The binder, an antibody Fv, covers a mostly helical surface of a BRCT domain-containing protein from Sebaldella, where a hydrophobic patch is bordered by charged side chains. All structures and binding outcomes here are computed predictions, not measurements.

Target: MKKKLVTIGNFSEYISGKKFVASHDMIITPGARDKIREAGAEIVYENQSLELKIKEILEKDFNITDDSMVQKVINKIKSMS

Starting design: VH: QVQLVQSGAEVKKPGSSVKVSCKASGGTDNDFVISWVRQAPGQGLEWMGWIILLLGKANYAQKFQGRVIITADESSNTAYMELNSLKSEDTAVYYCAKPRDDIEYYFSDDDDIGLGIWGQGTMVTVSS VL: DIVLTQTPLSLPVSLGDQASISCRSSQSALDSNGDNELHWYLQKPGQSPKLLIYKASNRFSGVPDRFSGSGSGTDFTLKISRVEAEDLGVYFCSQRNYQMRTTFGAGTKLELK

The two are predicted to dock like this:
Amino acid sequence: MKKKLVTIGNFSEYISGKKFVASHDMIITPGARDKIREAGAEIVYENQSLELKIKEILEKDFNITDDSMVQKVINKIKSMS
Amino acid sequence: QVQLVQSGAEVKKPGSSVKVSCKASGGTDNDFVISWVRQAPGQGLEWMGWIILLLGKANYAQKFQGRVIITADESSNTAYMELNSLKSEDTAVYYCAKPRDDIEYYFSDDDDIGLGIWGQGTMVTVSS
Amino acid sequence: DIVLTQTPLSLPVSLGDQASISCRSSQSALDSNGDNELHWYLQKPGQSPKLLIYKASNRFSGVPDRFSGSGSGTDFTLKISRVEAEDLGVYFCSQRNYQMRTTFGAGTKLELK
Repeated sequence: MKKKLVTIGNFSEYISGKKFVASHDMIITPGARDKIREAGAEIVYENQSLELKIKEILEKDFNITDDSMVQKVINKIKSMS
Repeated sequence: QVQLVQSGAEVKKPGSSVKVSCKASGGTDNDFVISWVRQAPGQGLEWMGWIILLLGKANYAQKFQGRVIITADESSNTAYMELNSLKSEDTAVYYCAKPRDDIEYYFSDDDDIGLGIWGQGTMVTVSS
Repeated sequence: DIVLTQTPLSLPVSLGDQASISCRSSQSALDSNGDNELHWYLQKPGQSPKLLIYKASNRFSGVPDRFSGSGSGTDFTLKISRVEAEDLGVYFCSQRNYQMRTTFGAGTKLELK
């Protein structure tokens, strides 16, 4: 899968209105993340891509596969959008 | 911008317990995971465990299993570490630490899982 | 569990020297994604540790480019191209396995000759 690198030099290409639209194939540098916040943009993920990514990270980093726990994290993140 | 602020120094007798708090402030109140690390005087760093604030789910280093209890108050973005049956060897500075990113950004492709933010440390002295 | 062996334990230097610190792991740091889950920290006297390098070679925000990390699997190196006074302190390597369980090396003290 080809990853998209988002840097301080190109982050604005993905901003529409007050939203930065992230996809599961993006790598966002810390500098770009700071610039997105400074621009007042909210990072928004594609819904299906985000849920799959959350599930994969919880399994990889925490060995969490319990569906109710995974859903609680998904729900928390969605409630913040 | 985000700071981890720990409770103050404590002096304890052997056999007692200590509970140290760690509050994330200065950013969003949506931190995801907090780890606990201690350092005895003149010694290295020793990982004790972590907690996922939202889930109240903790994981412990084998050395501390059975003596340490890590808990969370998700609504106040605060973690607690309680160490029981204290011995003089438990004299140390106790740190909480977390990755830089909060829960919203933690699940991006650039997941920085290093401990980028550290509390100021809490000295716990165990003496008879 | 995982054992991290740092060498040297003490590294006396003059300001302006190059410095090299080794970390060897008893278990590969590669995760299922091919990332090395090995990190470097600096603790200056009287301070909390600070992250320098994550995932073997990535400098953390604000870390000068004189710091570089390299290696893969079990053998890792931190290099400082020109030591400055603010670089003095104790360097720790750290490895995360799955479930975010963490091990620290014993530390390498970078100090003036």

H: and L: mark the binder's heavy and light chains, and unprefixed residues belong to the target. Numbering is sequential along each chain, following no antibody scheme. Each variant is made from, and compared with, the incumbent, the best design so far.

## Variant 1

Problem: H:Lys57 lies against Ile64 and Met69, while H:Phe107 nestles among Ile54, Ile57, Leu58, Val73 and Ile77. How should H:K57V with H:F107D rank against the incumbent in predicted binding?

Solution: Far below it. No reliable pose emerges, so the new contacts are unknown. Putting a carboxylate among hydrophobic side chains is probably costly, though H:K57V may contribute.

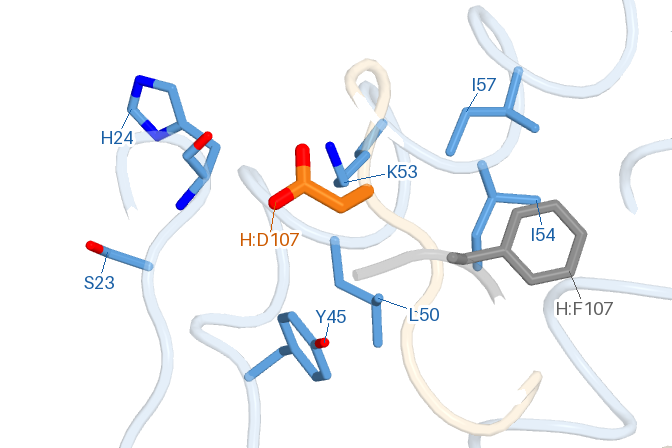
H:F107D, overlaid on the earlier pose near Leu50, Lys53, Ile54 and Ile57, with the old side chain gray, the new one orange and target residues blue. Dashes in these pictures mark polar contacts in a single prediction; the description keeps to bonds found in a majority of the models.

## Variant 2

Problem: H:Asp111 sits near the similarly charged Asp61, and L:Asn33 touches Lys60. Is predicted binding preserved with H:D111E and L:N33H?

Solution: Yes, essentially, and the incumbent stays. H:Glu111 remains near Asp61, L:His33 still meets Lys60, and H:Asp109 gains contact with Arg33. Lengthening the acid presumably leaves any repulsion unrelieved.

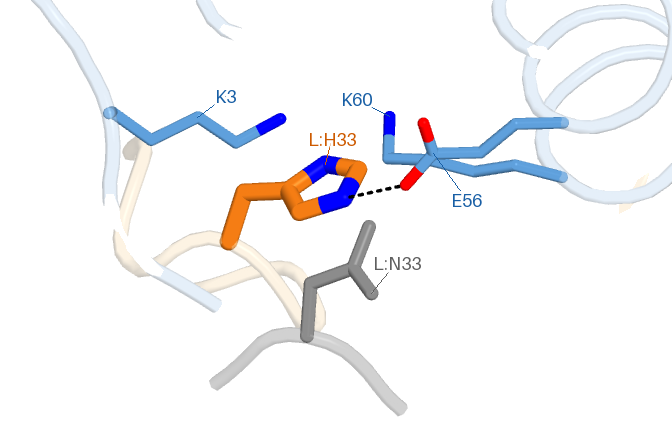
L:N33H near Lys3, Glu56 and Lys60.

## Variant 3

Problem: Neither H:Asp101 nor H:Asp110, both in CDR-H3, consistently touches the target. Would H:D101L with H:D110W change predicted binding?

Solution: No, hardly at all, and neither is kept. The new residues also lack steady contacts, suggesting that hydrophobic bulk adds little without a surface to bury against.

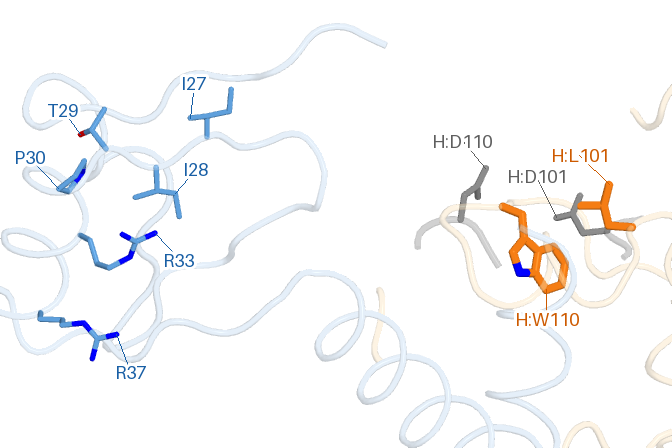
H:D110W and H:D101L with Ile27, Ile28, Arg33 and Arg37.

## Variant 4

Problem: H:Asn30 touches Met80. H:Leu54 rests against Lys72, Val73 and Lys76, with a backbone hydrogen bond to Lys72. True or false: with H:N30I and H:L54Y, predicted binding falls short of the incumbent's.

Solution: True, it is expected to bind less well. H:Ile30 meets Lys76 instead of Met80, while H:Tyr54 keeps both lysines but loses Val73 and the hydrogen bond. The salt bridge from L:Asp31 to Lys60 also goes. Tyrosine may fit poorly beside Val73, but neither mutation is tested alone.

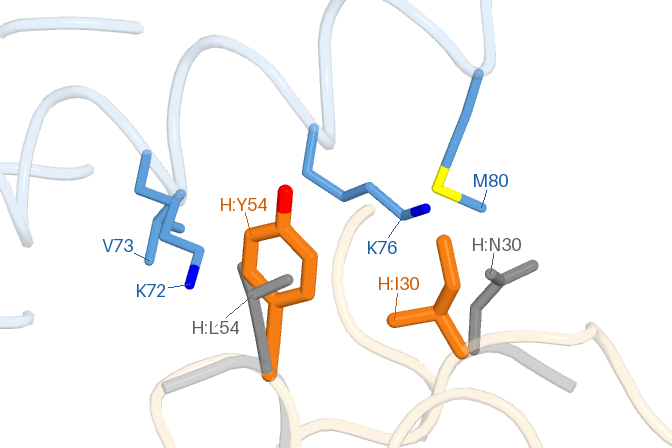
H:L54Y and H:N30I near Lys72, Val73, Lys76 and Met80.

## Variant 5

Problem: H:Phe107 occupies the hydrophobic patch, and H:Asp109 forms a salt bridge with Lys53. Where should H:F107T with H:D109G rank in predicted binding?

Solution: Below the incumbent. The binder shifts, H:Thr107 reaches only Leu50, H:Gly109 merely grazes Lys53, and H:Tyr106 loses its hydrogen bond to Asp61. Threonine, like aspartate, seems too small and polar to replace the ring, although the missing salt bridge may also matter.

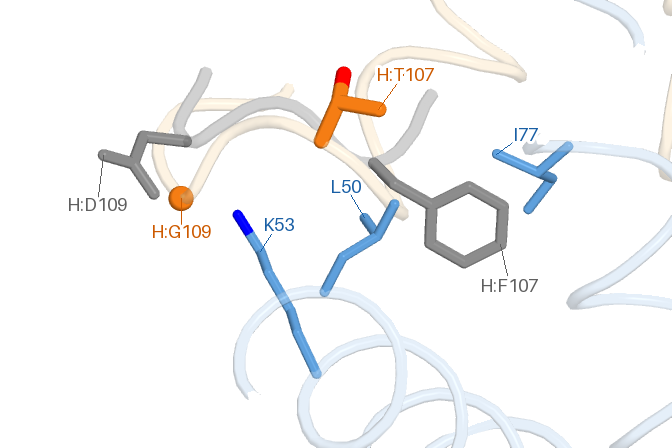
H:F107T and H:D109G with Leu50, Lys53 and Ile77, the old binder overlaid on the new pose.

## Variant 6

Problem: H:Asp110 has no stable target contact, and L:Gln99 in CDR-L3 lies against Asn63. Is predicted binding preserved with H:D110G and L:Q99Y?

Solution: Preserved and improved, so this variant becomes the incumbent. H:Gly110 makes no steady contact and L:Tyr99 still meets Asn63, while L:Tyr98 leaves Asn63 and L:Asp31 loses its salt bridge to Lys60. These contacts do not explain the gain. A broader ring or a freer, less acidic loop might.

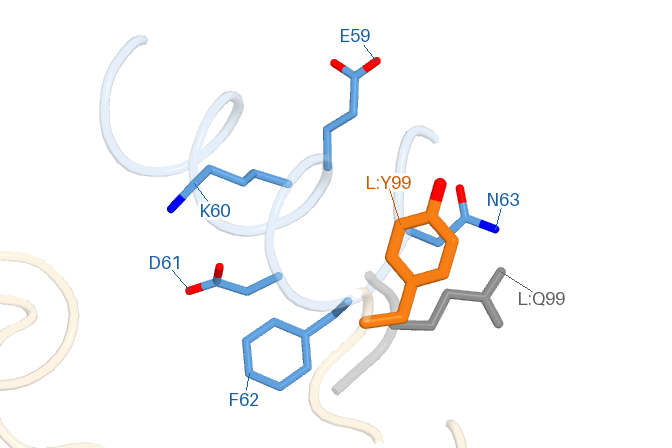
L:Q99Y near Asp61, Phe62 and Asn63.

## Variant 7

Problem: H:Val33 touches Phe62, and H:Ser108 has a backbone hydrogen bond to Lys53. Would H:V33P with H:S108L be expected to bind differently from the incumbent?

Solution: Yes, far more weakly in the prediction. H:Pro33 retains Phe62, but the binder moves and H:Leu108 lies against Tyr45, making a backbone hydrogen bond there. H:Ile103 loses Ile77 and Met80. Proline may distort CDR-H1, or leucine may draw CDR-H3 out of place.

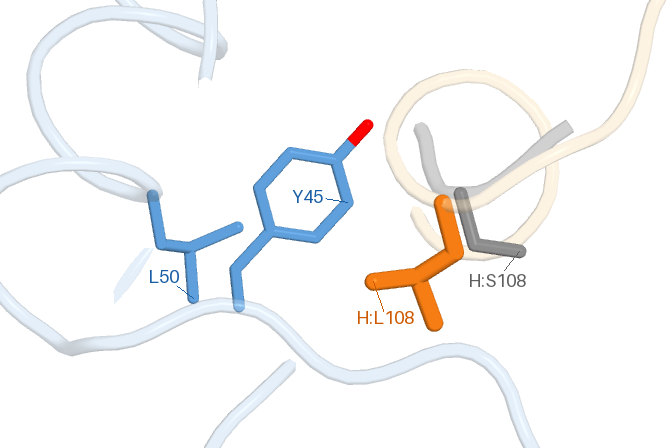
H:S108L near Tyr45 and Leu50, the old binder overlaid on the new pose.

## Variant 8

Problem: H:Leu54 contacts Lys72, Val73 and Lys76, while H:Ser108 hydrogen-bonds to Lys53. True or false: with H:L54R and H:S108N, the design no longer matches the incumbent in predicted binding.

Solution: True, by a wide margin. No dependable pose is found. Arginine between two lysines plausibly brings repulsion and sacrifices hydrophobic packing, though the asparagine's share is unknown.

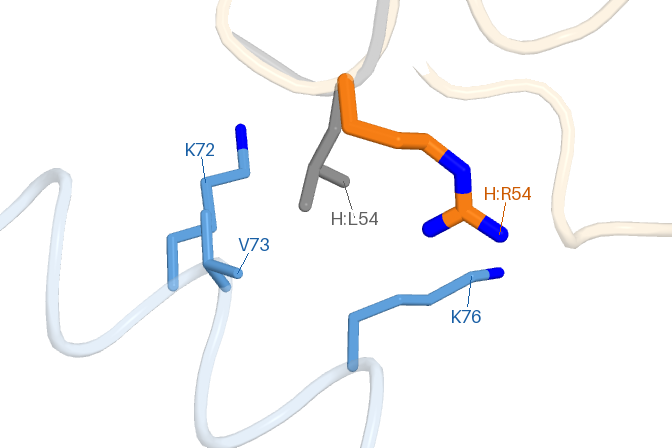
H:L54R, overlaid on the earlier pose near Lys72, Val73 and Lys76.

## Variant 9

Problem: H:Ile103 rests on Ile77 and Met80, while L:Ser32 only brushes Lys60. How should H:I103F with L:S32W rank in predicted binding?

Solution: Level with the incumbent, which stays. H:Phe103 adds Lys76, and L:Trp32 meets Glu56, Ile57 and Lys60 and hydrogen-bonds to Asp61, while H:Glu104 loses Met80. The added contacts mostly involve the charged border, where displacing water may cancel their benefit.

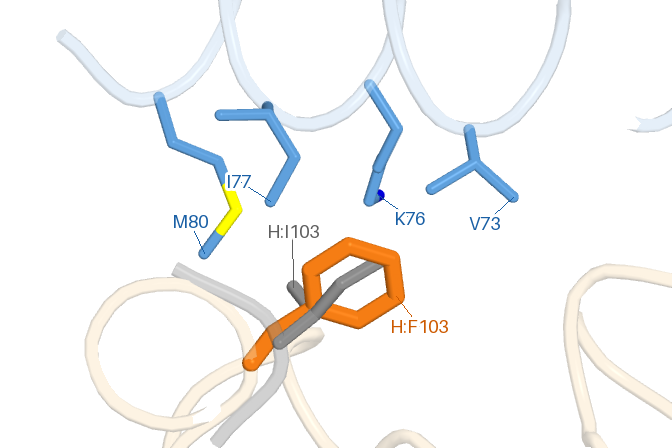
H:I103F near Val73, Lys76, Ile77 and Met80, the old binder overlaid on the new pose.

## Variant 10

Problem: H:Glu104 touches Met80, and H:Ser108 has its backbone hydrogen bond to Lys53. Does predicted binding hold up with H:E104Y and H:S108Y?

Solution: Yes, it is essentially preserved, and neither mutation is adopted. H:Tyr104 spans Ile77 and Met80, while H:Tyr108 keeps the bond and adds Leu50. Bulk at H:108 therefore seems insufficient to explain variants 7 and 8.

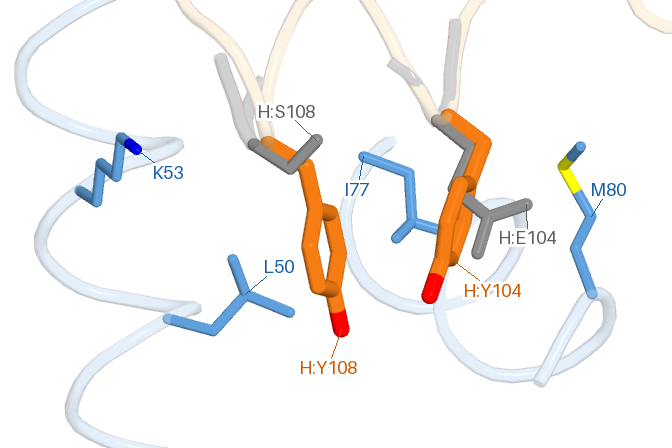
H:S108Y and H:E104Y with Leu50, Lys53, Ile77 and Met80.

## Variant 11

Problem: H:Phe32 lies against Phe62, and H:Ile103 against Ile77 and Met80. Would H:F32Y with H:I103V alter predicted binding?

Solution: Yes, it is predicted to weaken. H:Tyr32 has no lasting contact, and H:Val103 scarcely reaches Ile77. A new salt bridge from H:Asp101 to Arg37 comes with H:Arg100 near that same positive charge. An added hydroxyl and a shorter side chain could each loosen hydrophobic packing.

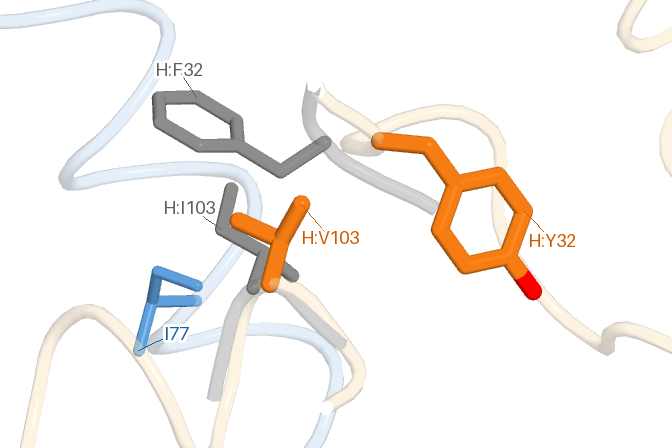
H:I103V and H:F32Y with Ile77, the old binder overlaid on the new pose.

## Variant 12

Problem: H:Leu53 in CDR-H2 and H:Ile113 in CDR-H3 lack steady target contacts. True or false: with H:L53P and H:I113G, predicted binding drops below the incumbent's.

Solution: False; it is predicted to bind better and becomes the incumbent. Neither new residue steadily touches the target, and H:Leu54 loses its packing and hydrogen bond with Lys72. Contacts offer no explanation, but proline and glycine may favor loop shapes that suit the interface.

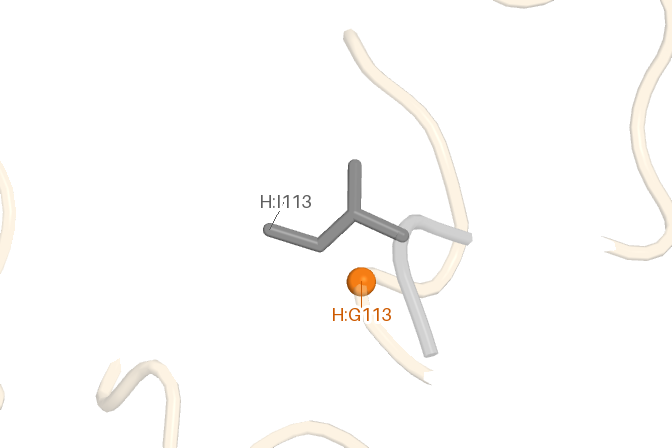
H:I113G, the old binder overlaid on the new pose, with no target residue close enough to draw.

## Variant 13

Problem: H:Glu104 contacts Met80, and L:Ser32 just reaches Lys60. Where should H:E104Y with L:S32D rank in predicted binding?

Solution: Level with the incumbent, so neither carries forward. H:Tyr104 again adds Ile77, and L:Asp32 lies against Lys60 without forming a salt bridge. Both positions appear tolerant.

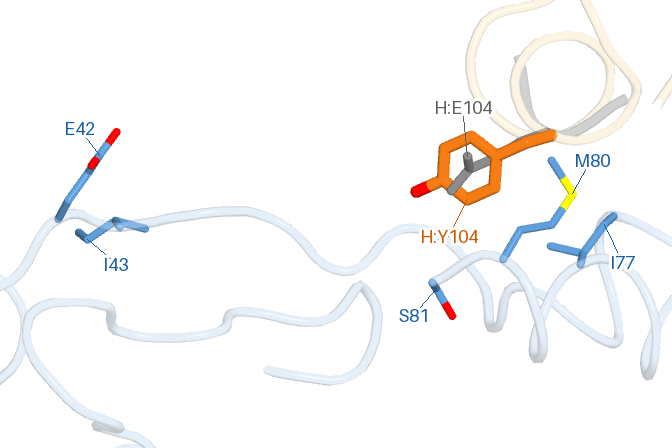
H:E104Y near Ile77, Met80 and Ser81.

## Variant 14

Problem: H:Leu55 sits against Met69, Lys72 and Val73, while H:Gly110 has no steady partner. Is predicted binding preserved with H:L55M and H:G110W?

Solution: No, it is greatly reduced in the prediction. H:Met55 keeps Met69 but trades Lys72 and Val73 for Leu58. H:Trp110 reaches another patch, formed by Phe20, Ala22, Ile28, Arg33 and Ile43, while H:Ser108 loses its bond to Lys53. Because variant 3 tolerates this tryptophan, the cause may be the methionine, or tryptophan acting differently in the since-altered loop.

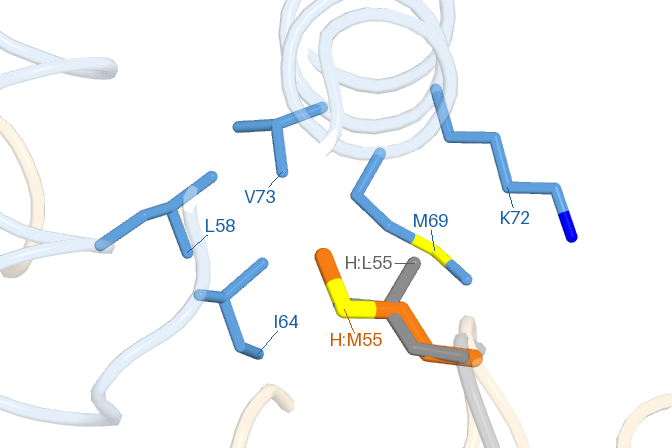
H:L55M near Leu58, Ile64, Met69, Lys72 and Val73.

## Variant 15

Problem: H:Asp31 and H:Ile34 in CDR-H1 make no consistent target contact. Would H:D31L with H:I34V change predicted binding?

Solution: No, not appreciably, and the incumbent stays. H:Ser108 loses its bond to Lys53, but neither new residue engages the target, which probably explains the tolerance.

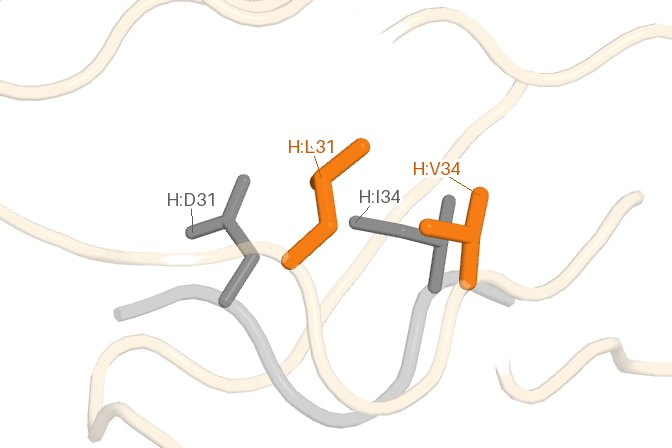
H:D31L and H:I34V, with no target residue close enough to draw.

## What the target wants

The best design is variant 12, carrying H:L53P, H:D110G, H:I113G and L:Q99Y. Its predicted binding is far better than the starting design's, and its interface is modelled with moderate confidence.

Final design: VH: QVQLVQSGAEVKKPGSSVKVSCKASGGTDNDFVISWVRQAPGQGLEWMGWIIPLLGKANYAQKFQGRVIITADESSNTAYMELNSLKSEDTAVYYCAKPRDDIEYYFSDGDDGGLGIWGQGTMVTVSS VL: DIVLTQTPLSLPVSLGDQASISCRSSQSALDSNGDNELHWYLQKPGQSPKLLIYKASNRFSGVPDRFSGSGSGTDFTLKISRVEAEDLGVYFCSQRNYYMRTTFGAGTKLELK

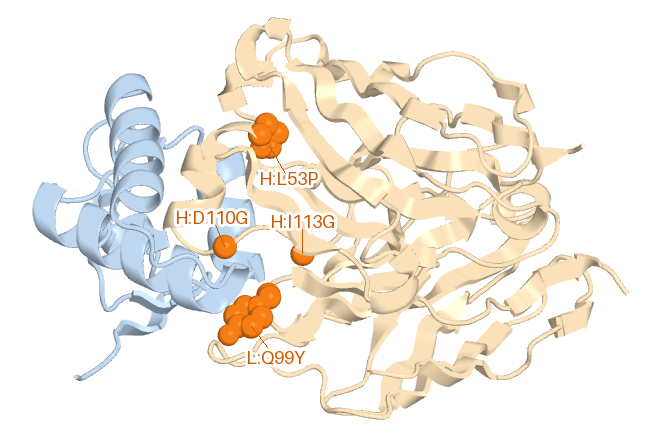
The final complex, with the target pale blue, the binder pale orange and side chains that differ from the start as orange spheres.

The predictions favor a hydrophobic center. Aromatic H:Phe107 sits among the aliphatic side chains of the helices, while H:Phe32, H:Val33, H:Trp50, H:Ile52, H:Tyr106, L:Tyr99 and L:Met100 surround Phe62, and H:Tyr106 also hydrogen-bonds to Asp61. Leucines at H:54 and H:55 suit the surface around Val73, and isoleucine or phenylalanine at H:103 covers Ile77 and Met80. Outside the contacts, the favored design has proline at H:53 and glycines at H:110 and H:113.

Since the mutations come in pairs, advice on any single position is an inference. The predictions disfavor small polar or charged residues at H:107, arginine or tyrosine at H:54, and even conservative swaps that loosen the central packing. Extra contacts around the edge bring little predicted benefit, so keeping that center intact comes first.